The target is a carrier domain-containing protein from Actinomycetes, or possibly one domain of it: MHAEDARAELRQQIFSLLTEVAGGVLENQTIEADTEFPETGMSSIEYLALIEKIETKLDVFIDLEENEDLTTVDKFCDYLLEQVPSA

The starting binder was an antibody Fv: VH: EVQLVQSGAEVKKPGSSVKVSCKASGGSLSNIEISWVRQAPGQGLEWMGAIGLESGTANYAQKFQGRVTITADESTSTAYMELSSLRSEDTAVYYCARPEFGKFALQYWGQGTLVTVSS VL: NFMLTQPHSVSESPGKTVTISCTRSSGSFGRAGVQWYQQRPGSAPTTVIYENNKRPSGVPDRFSGSIDSSSNSASLTISGLKTEDEADYYCQSADYSANALVFGGGTKLTVL

Predicted structure:
Amino acid sequence: MHAEDARAELRQQIFSLLTEVAGGVLENQTIEADTEFPETGMSSIEYLALIEKIETKLDVFIDLEENEDLTTVDKFCDYLLEQVPSA
Amino acid sequence: EVQLVQSGAEVKKPGSSVKVSCKASGGSLSNIEISWVRQAPGQGLEWMGAIGLESGTANYAQKFQGRVTITADESTSTAYMELSSLRSEDTAVYYCARPEFGKFALQYWGQGTLVTVSS
Amino acid sequence: NFMLTQPHSVSESPGKTVTISCTRSSGSFGRAGVQWYQQRPGSAPTTVIYENNKRPSGVPDRFSGSIDSSSNSASLTISGLKTEDEADYYCQSADYSANALVFGGGTKLTVL
């Protein structure tokens, strides 16, 4: 799979999970991959629910103590592409 | 330096409404989320709901759904909690509290607002 | 939906160690973890432990926290008890499905 295709697919997965967690927050906003989640009105409960959904869907562990800056879709993509091995 | 300052004590009659304010100042004022927590005399802490000051988006504990309205004025960094159809059981100290984004700890607390509901 | 259950009261002598429990009725603590608050009479609560075992700046290291998965409970441990530790203590977590924070019922600590 081409690296750009993998990133685009992951971006779409994360946006889909965002909608599941915070659909009401996103109804009246255009959200970009570089939009900071706090600027969208996302609550702390919704943010951590997003983390849990990502971990479940991708079968990974996200260490928030080391990754306090996972506040945009792009930052999640960067982090997760490092975590998901090709084999 | 972070401060949450609440409006003063109120005495209300059953069936009326009360609106308590909470003004945030100091520290970073971006991404402010304000929670409301009440404590009846001699009782424990009870979470009522929260609001993001920038978005104006609120969420509520199920127990209070339909009676509580939480609003915000971003220009003054102020959140408001309005509780309607007051009953004597609503006599409590009402706190606002603020976490940091992405954390559940309520790091900063207002001084509390006593609301007394009596005939 | 779940509840957090704490003992109503605990007591211990100055200089000793006390442990306050917080049992979650269903599901694991998970990412929500546990926070602990101290409330002295007439005052707003203050955070003494967050994210299971972390102390805010200014909280003495004699306060510590832990989670025991086997009993699905959290613990606040206070060593070297001082009379100033006499207060009410609350645990807190979050319920994602209810989109809500959840507090335990509180524990009155008496230092005798």

Residues are numbered sequentially along each chain, without an antibody numbering scheme. Every structure and binding outcome here came from computation, with no experimental measurement behind it.

The site centred on a target helix running from Ser44 to Glu55, which displayed hydrophobic Ile45, Leu48 and Ala49 among acidic residues. The heavy chain covered the start of this helix and a neighbouring patch around target Pro38, Met42 and Tyr47. The light chain lay along the helix and reached the target loop bearing Ile62, Leu64 and Glu65. Each step was compared with the best design so far, called the parent.

## Step 1: light-chain Y96F

Light-chain Tyr96, in CDR-L3, rested against target Leu48, Ala49 and Glu52. The Y96F variant's affinity was estimated to be higher than the parent's. Phenylalanine kept those contacts and added Ile45, suggesting that the ring now covered the hydrophobic face of the helix more fully. Y96F was carried forward.

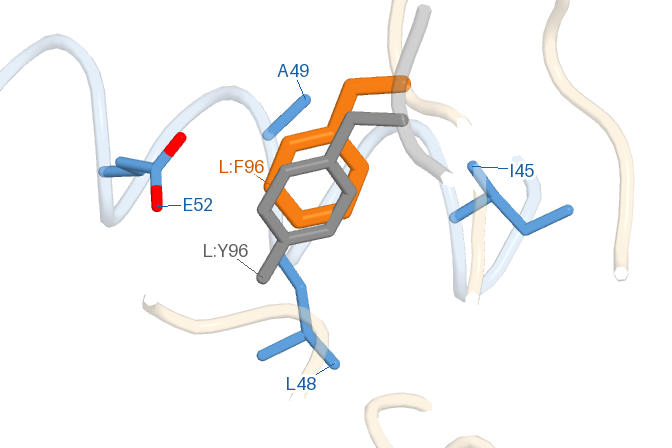
Light-chain Y96F beside target Ile45, Leu48, Ala49 and Glu52, with the old side chain gray, the new one orange and target residues blue. Only one of the repeated predictions is pictured each time, with dashes for its possible hydrogen bonds; the discussion ignores those that don't recur across predictions.

## Step 2: heavy-chain N31E

Heavy-chain Asn31, in CDR-H1, touched target Pro38. With N31E, affinity was predicted to hold steady. Glutamate met the same proline and found no partner for its charge, and the parent stayed.

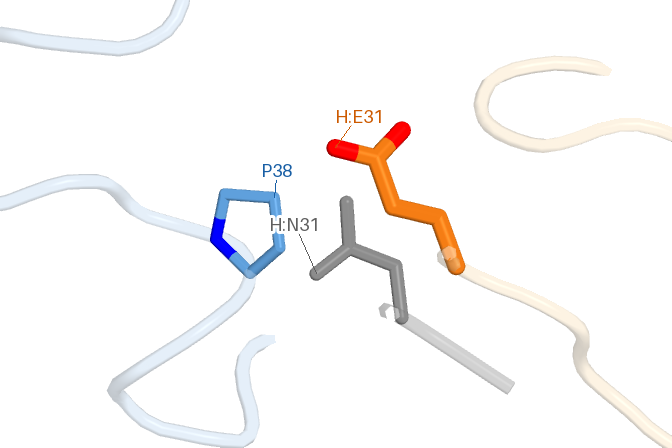
Heavy-chain N31E beside target Pro38.

## Step 3: heavy-chain N31L

The same Asn31, against target Pro38, next became leucine. Modelled binding after N31L remained comparable. Leucine also touched only Pro38, so extra hydrophobicity alone seemed to offer little here. It was not kept.

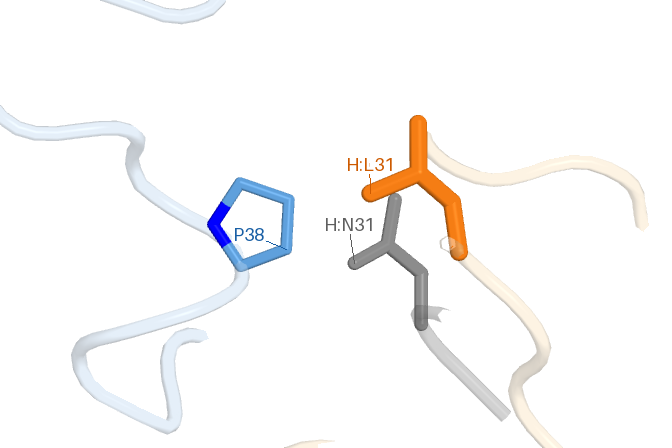
Heavy-chain N31L beside target Pro38.

## Step 4: light-chain R31H + F96M

Light-chain Arg31, in CDR-L1, formed a salt bridge with target Glu55, hydrogen-bonded to Glu52 and the Ile62 backbone, and lay against Ile51 and Leu64. Light-chain Phe96 covered target Ile45, Leu48, Ala49 and Glu52. Owing to R31H + F96M, the complex was predicted to weaken.

Histidine traded the salt bridge for a hydrogen bond and lost Ile51 and Ile62, while methionine lost Ile45. Either mutation could have been responsible, and both were dropped.

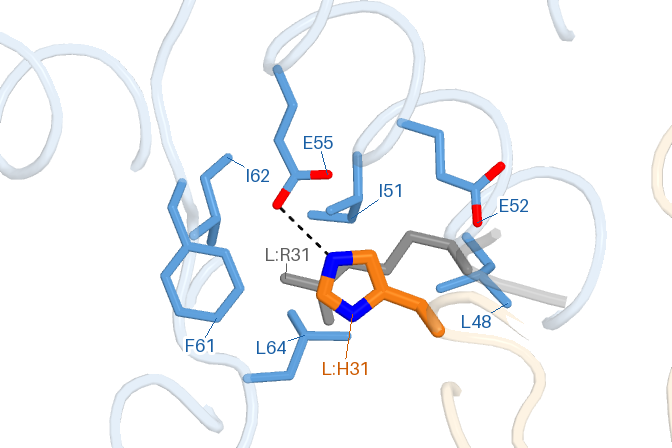
Light-chain R31H with target Ile51, Glu52, Glu55, Ile62 and Leu64.

## Step 5: light-chain F96V

Light-chain Phe96, spanning the target helix from Ile45 to Glu52, was changed to valine. The computed verdict on F96V was reduced binding. Valine retained Ile45 and Ala49 but lost Leu48 and Glu52, probably being too short to bridge successive helical turns. Phenylalanine stayed.

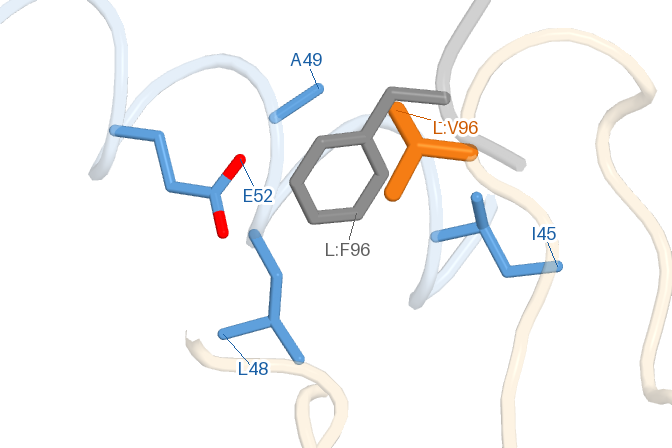
Light-chain F96V with target Ile45, Leu48, Ala49 and Glu52.

## Step 6: heavy-chain N31Y + P99Q

Heavy-chain Asn31 touched target Pro38, while heavy-chain Pro99, in CDR-H3, had no consistent target contact. Judged against the parent, N31Y + P99Q conferred improved predicted binding.

Tyrosine kept Pro38 and extended to target Glu39, resting against it and forming a hydrogen bond. Glutamine only grazed target Ser44. Nearby, heavy-chain Glu33 gained packing against Ser44, and heavy-chain Phe101 reached target Phe37 and Ser43. Tyrosine's reach may have helped, or removing proline may have let CDR-H3 settle. The effects were not separated, and both mutations entered the parent.

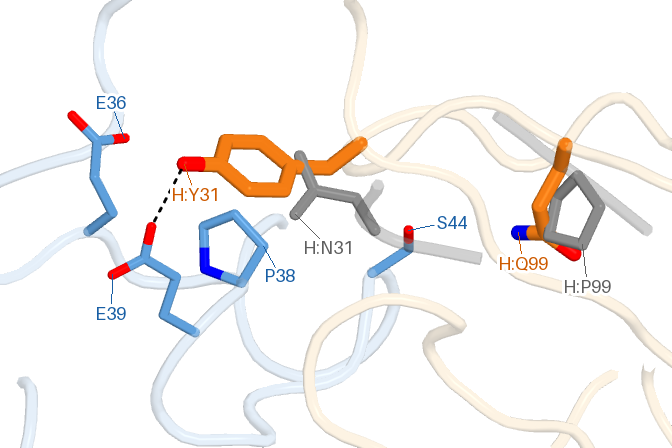
Heavy-chain N31Y + P99Q with target Glu36, Pro38, Glu39 and Ser44.

## Step 7: heavy-chain E33R + light-chain N99K

Heavy-chain Glu33, in CDR-H1, touched target Ser43 and hydrogen-bonded to the backbone and side chain of Ser44. Light-chain Asn99, in CDR-L3, hydrogen-bonded to target Ser43 and touched Glu46. The E33R + N99K variant's affinity was estimated to be far lower than the parent's.

Lysine gained a salt bridge with Glu46 and touched target Ile45, but the hydrogen bond to Ser43 vanished. Arginine kept only its Ser43 contact. Exposed backbone NH groups at the start of a helix suit a carboxylate, so losing Glu33 was a plausible cause, though N99K may have contributed. Neither was kept.

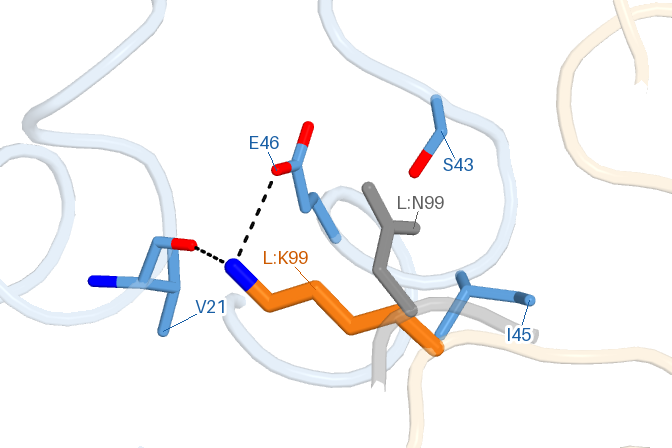
Light-chain N99K with target Val21, Ser43, Ile45 and Glu46.

## Step 8: heavy-chain Y31R + E33Y

Heavy-chain Tyr31 engaged target Pro38 and Glu39, and heavy-chain Glu33 held target Ser44. With Y31R + E33Y, affinity was expected to fall.

Arginine left Glu39, formed salt bridges with target Glu36 and Asp69 and hydrogen-bonded to Thr71, but approached the target's positively charged Lys75. Tyrosine bonded to the target Met42 backbone instead of Ser44. The new polar contacts apparently did not make up for those lost, and the parent stood.

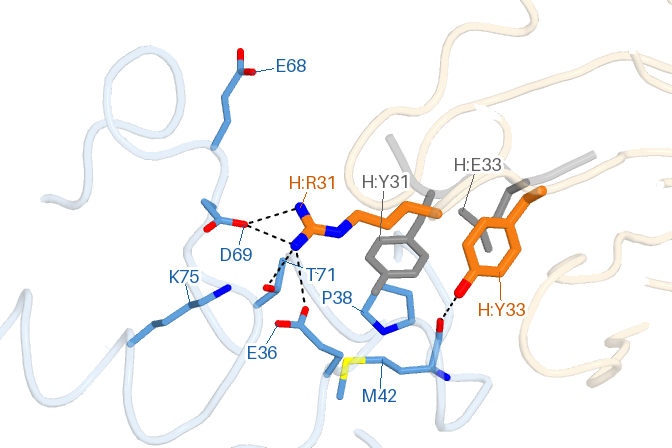
Heavy-chain Y31R + E33Y with target Glu36, Pro38, Met42, Asp69, Thr71 and Lys75.

## Step 9: heavy-chain Y31R

Heavy-chain Tyr31, on target Pro38 and Glu39, was now replaced alone. Predicted binding after Y31R remained comparable. Arginine kept Pro38 and exchanged Glu39 for salt bridges with target Glu36 and Asp69, seemingly an even trade. That pointed to E33Y as the likelier liability in step 8. Tyr31 stayed.

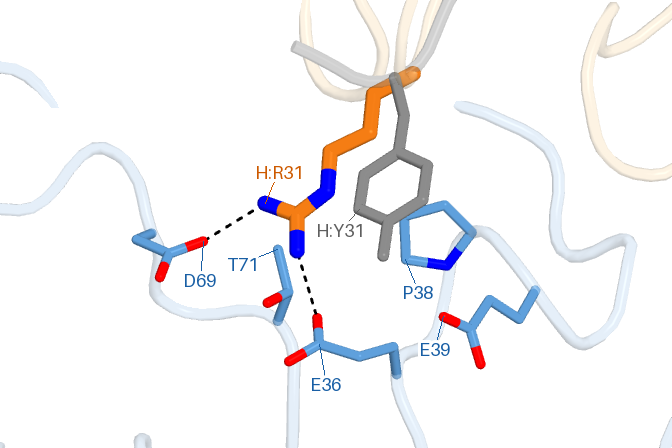
Heavy-chain Y31R with target Glu36, Pro38, Glu39 and Asp69.

## Step 10: heavy-chain T57S + F101Q

Heavy-chain Thr57, in CDR-H2, touched target Gly41. Heavy-chain Phe101, in CDR-H3, nestled among target Phe37, Pro38, Met42, Ser43, Ser44 and Tyr47. Owing to T57S + F101Q, the modelled complex weakened.

Serine preserved the Gly41 contact, but glutamine retained only Pro38. Removing a ring from this largely hydrophobic patch was the likelier cause, although T57S was never tested alone. Both were dropped.

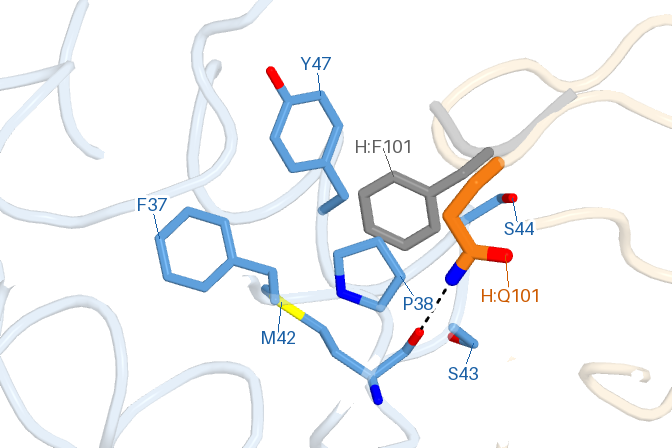
Heavy-chain F101Q with target Phe37, Pro38, Met42, Ser43, Ser44 and Tyr47.

## Step 11: light-chain F96Y

In this parent, light-chain Phe96 touched target Ile45, Leu48 and Ala49, and F96Y restored the starting residue. The computed verdict was essentially unchanged binding. Tyrosine added a hydrogen bond to target Glu52 and, unlike in the starting design, reached Ile45. This may explain why the two rings now performed alike. Phe96 remained.

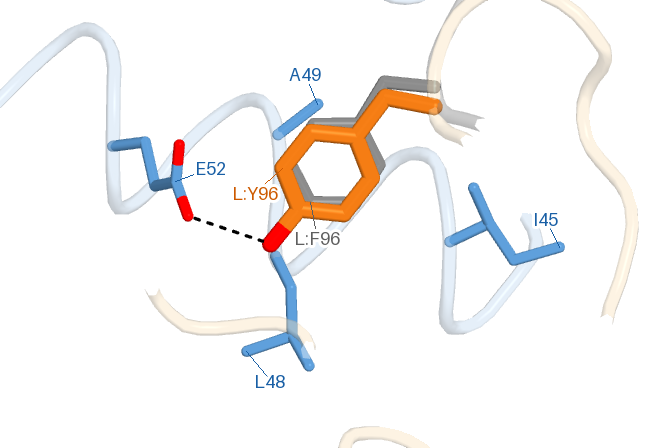
Light-chain F96Y with target Ile45, Leu48, Ala49 and Glu52.

## Step 12: heavy-chain T57D

Heavy-chain Thr57, against target Gly41, became aspartate. Judged against the parent, T57D conferred diminished predicted binding. Aspartate still touched Gly41, while heavy-chain Tyr31 lost its packing against target Glu39. Negative charge near an acidic surface may have been unfavourable, but the contacts gave no clear explanation. Thr57 stayed.

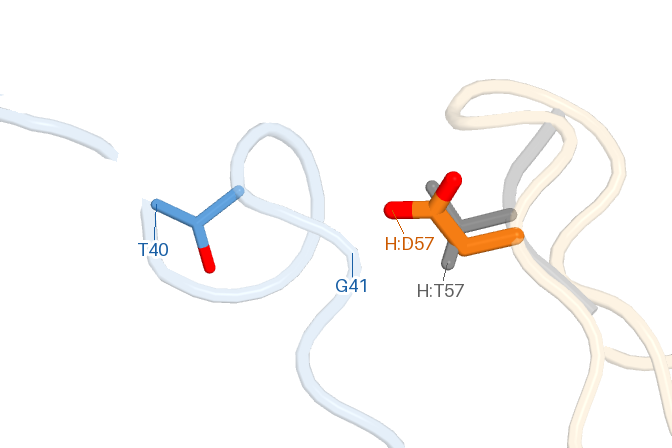
Heavy-chain T57D with target Thr40 and Gly41.

## Step 13: light-chain R31G + L101F

Light-chain Arg31 engaged target Ile51, Glu52, Glu55 and Ile62, while light-chain Leu101, in CDR-L3, touched target Ile45. The R31G + L101F variant's affinity was estimated to be close to the parent's.

Glycine kept only the hydrogen bond from its backbone to Glu52. Phenylalanine still met Ile45, light-chain Tyr50 gained a hydrogen bond to target Glu65, and heavy-chain Phe104 lost target Ser44 and Ile45. Either the arginine's salt bridge mattered little or other changes offset its loss. The parent was retained.

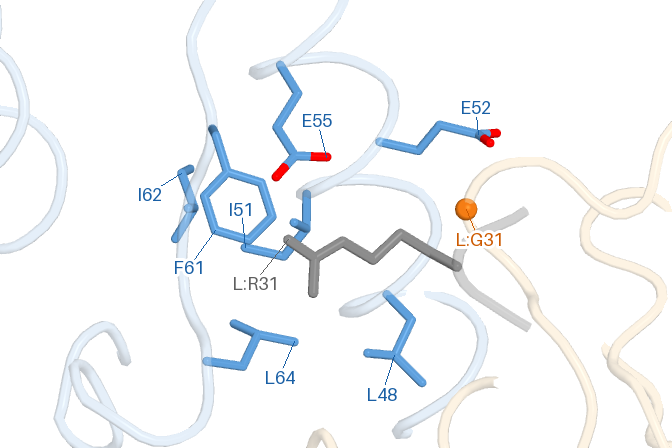
Light-chain R31G with target Ile51, Glu52, Glu55 and Ile62.

## Step 14: light-chain A100I

Light-chain Ala100, in CDR-L3, only brushed target Ile45. With A100I, affinity was predicted to hold steady. Isoleucine made equally marginal contact, suggesting that its added bulk missed the target. It was not adopted.

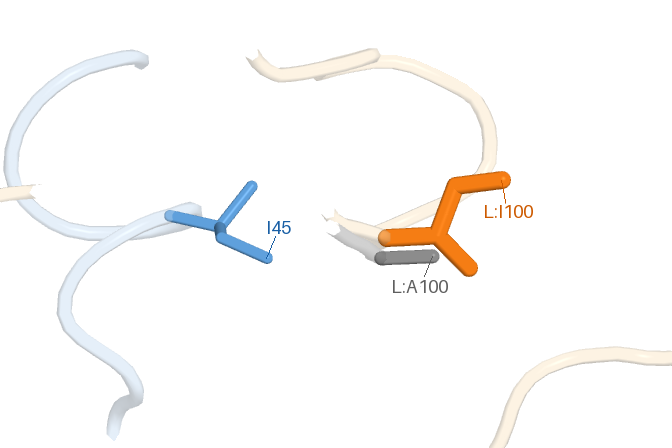
Light-chain A100I beside target Ile45.

## Step 15: heavy-chain F101V

Heavy-chain Phe101, in the patch between target Phe37 and Tyr47, was mutated alone. Modelled binding after F101V deteriorated. Valine reached only target Pro38 and Tyr47, and heavy-chain Tyr31 lost its hold on target Glu39. Together with step 10, this suggested that the patch needed size as well as hydrophobicity. Phe101 stayed.

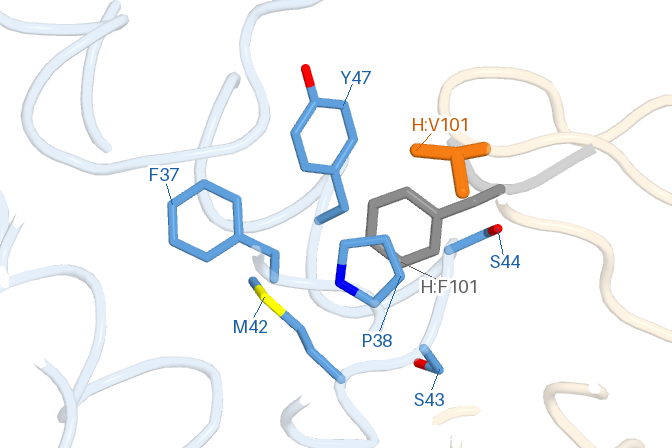
Heavy-chain F101V with target Phe37, Pro38, Met42, Ser43, Ser44 and Tyr47.

## Step 16: heavy-chain F104L

Heavy-chain Phe104, in CDR-H3, lay against target Ser44, Ile45 and Leu48. Owing to F104L, the complex was predicted to strengthen.

Leucine kept the same partners, and new contacts appeared around it. The heavy-chain Glu100 backbone hydrogen-bonded to target Ser44, light-chain Ala94 met target Ile45, and light-chain Asn99 hydrogen-bonded to target Glu46. The smaller side chain may have let both chains sit closer to the helix. F104L was kept.

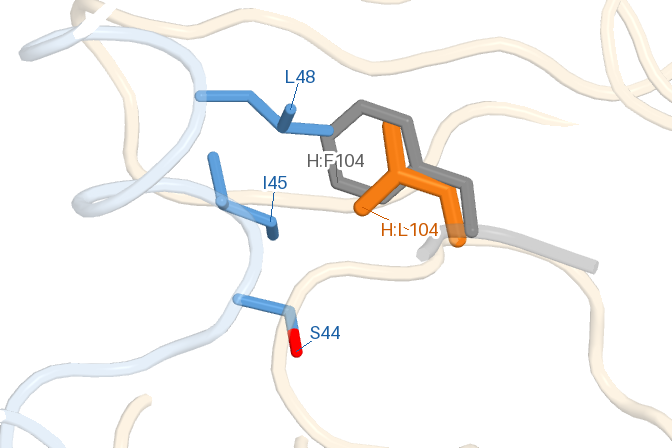
Heavy-chain F104L with target Ser44, Ile45 and Leu48.

## The final design

The best design carried heavy-chain N31Y + P99Q + F104L and light-chain Y96F, and its predicted binding was far better than that of the start: VH: EVQLVQSGAEVKKPGSSVKVSCKASGGSLSYIEISWVRQAPGQGLEWMGAIGLESGTANYAQKFQGRVTITADESTSTAYMELSSLRSEDTAVYYCARQEFGKLALQYWGQGTLVTVSS VL: NFMLTQPHSVSESPGKTVTISCTRSSGSFGRAGVQWYQQRPGSAPTTVIYENNKRPSGVPDRFSGSIDSSSNSASLTISGLKTEDEADYYCQSADFSANALVFGGGTKLTVL

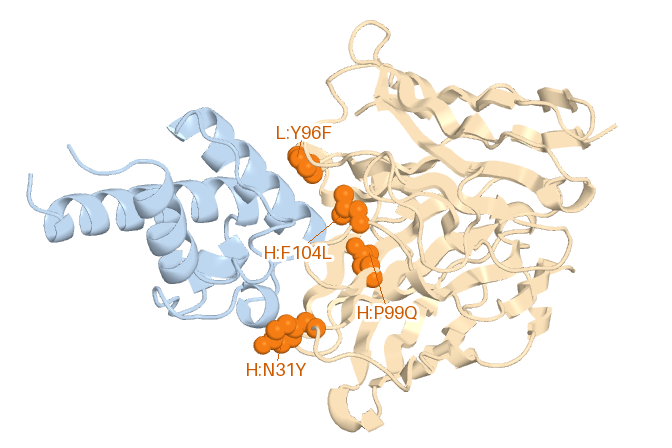
The final complex, with the target pale blue, the binder pale orange and side chains that differ from the start as orange spheres.

## What this target wants

The predictions favoured hydrogen bonds at the start of the target helix, flanked by well-fitted hydrophobic side chains. Heavy-chain Glu33 and the CDR-H3 backbone held target Ser44, while light-chain Asn99 bonded to target Ser43 and Glu46. A large ring at heavy-chain 101 suited the patch around target Met42 and Tyr47, and another at light-chain 96 suited target Ile45, Leu48 and Ala49. At heavy-chain 104, leucine was preferred to phenylalanine.

The edges appeared more tolerant. Heavy-chain 31 did about equally well with tyrosine or arginine, both long enough to reach the target's acidic residues, and light-chain Arg31 could give way to glycine, at least alongside L101F.

The predictions argued against shrinking the rings at heavy-chain 101 and light-chain 96, and against aspartate at heavy-chain 57. They also disfavoured replacing heavy-chain Glu33, though that was tried only in pairs. No variant that added a salt bridge improved predicted binding, despite the target's acidic surface.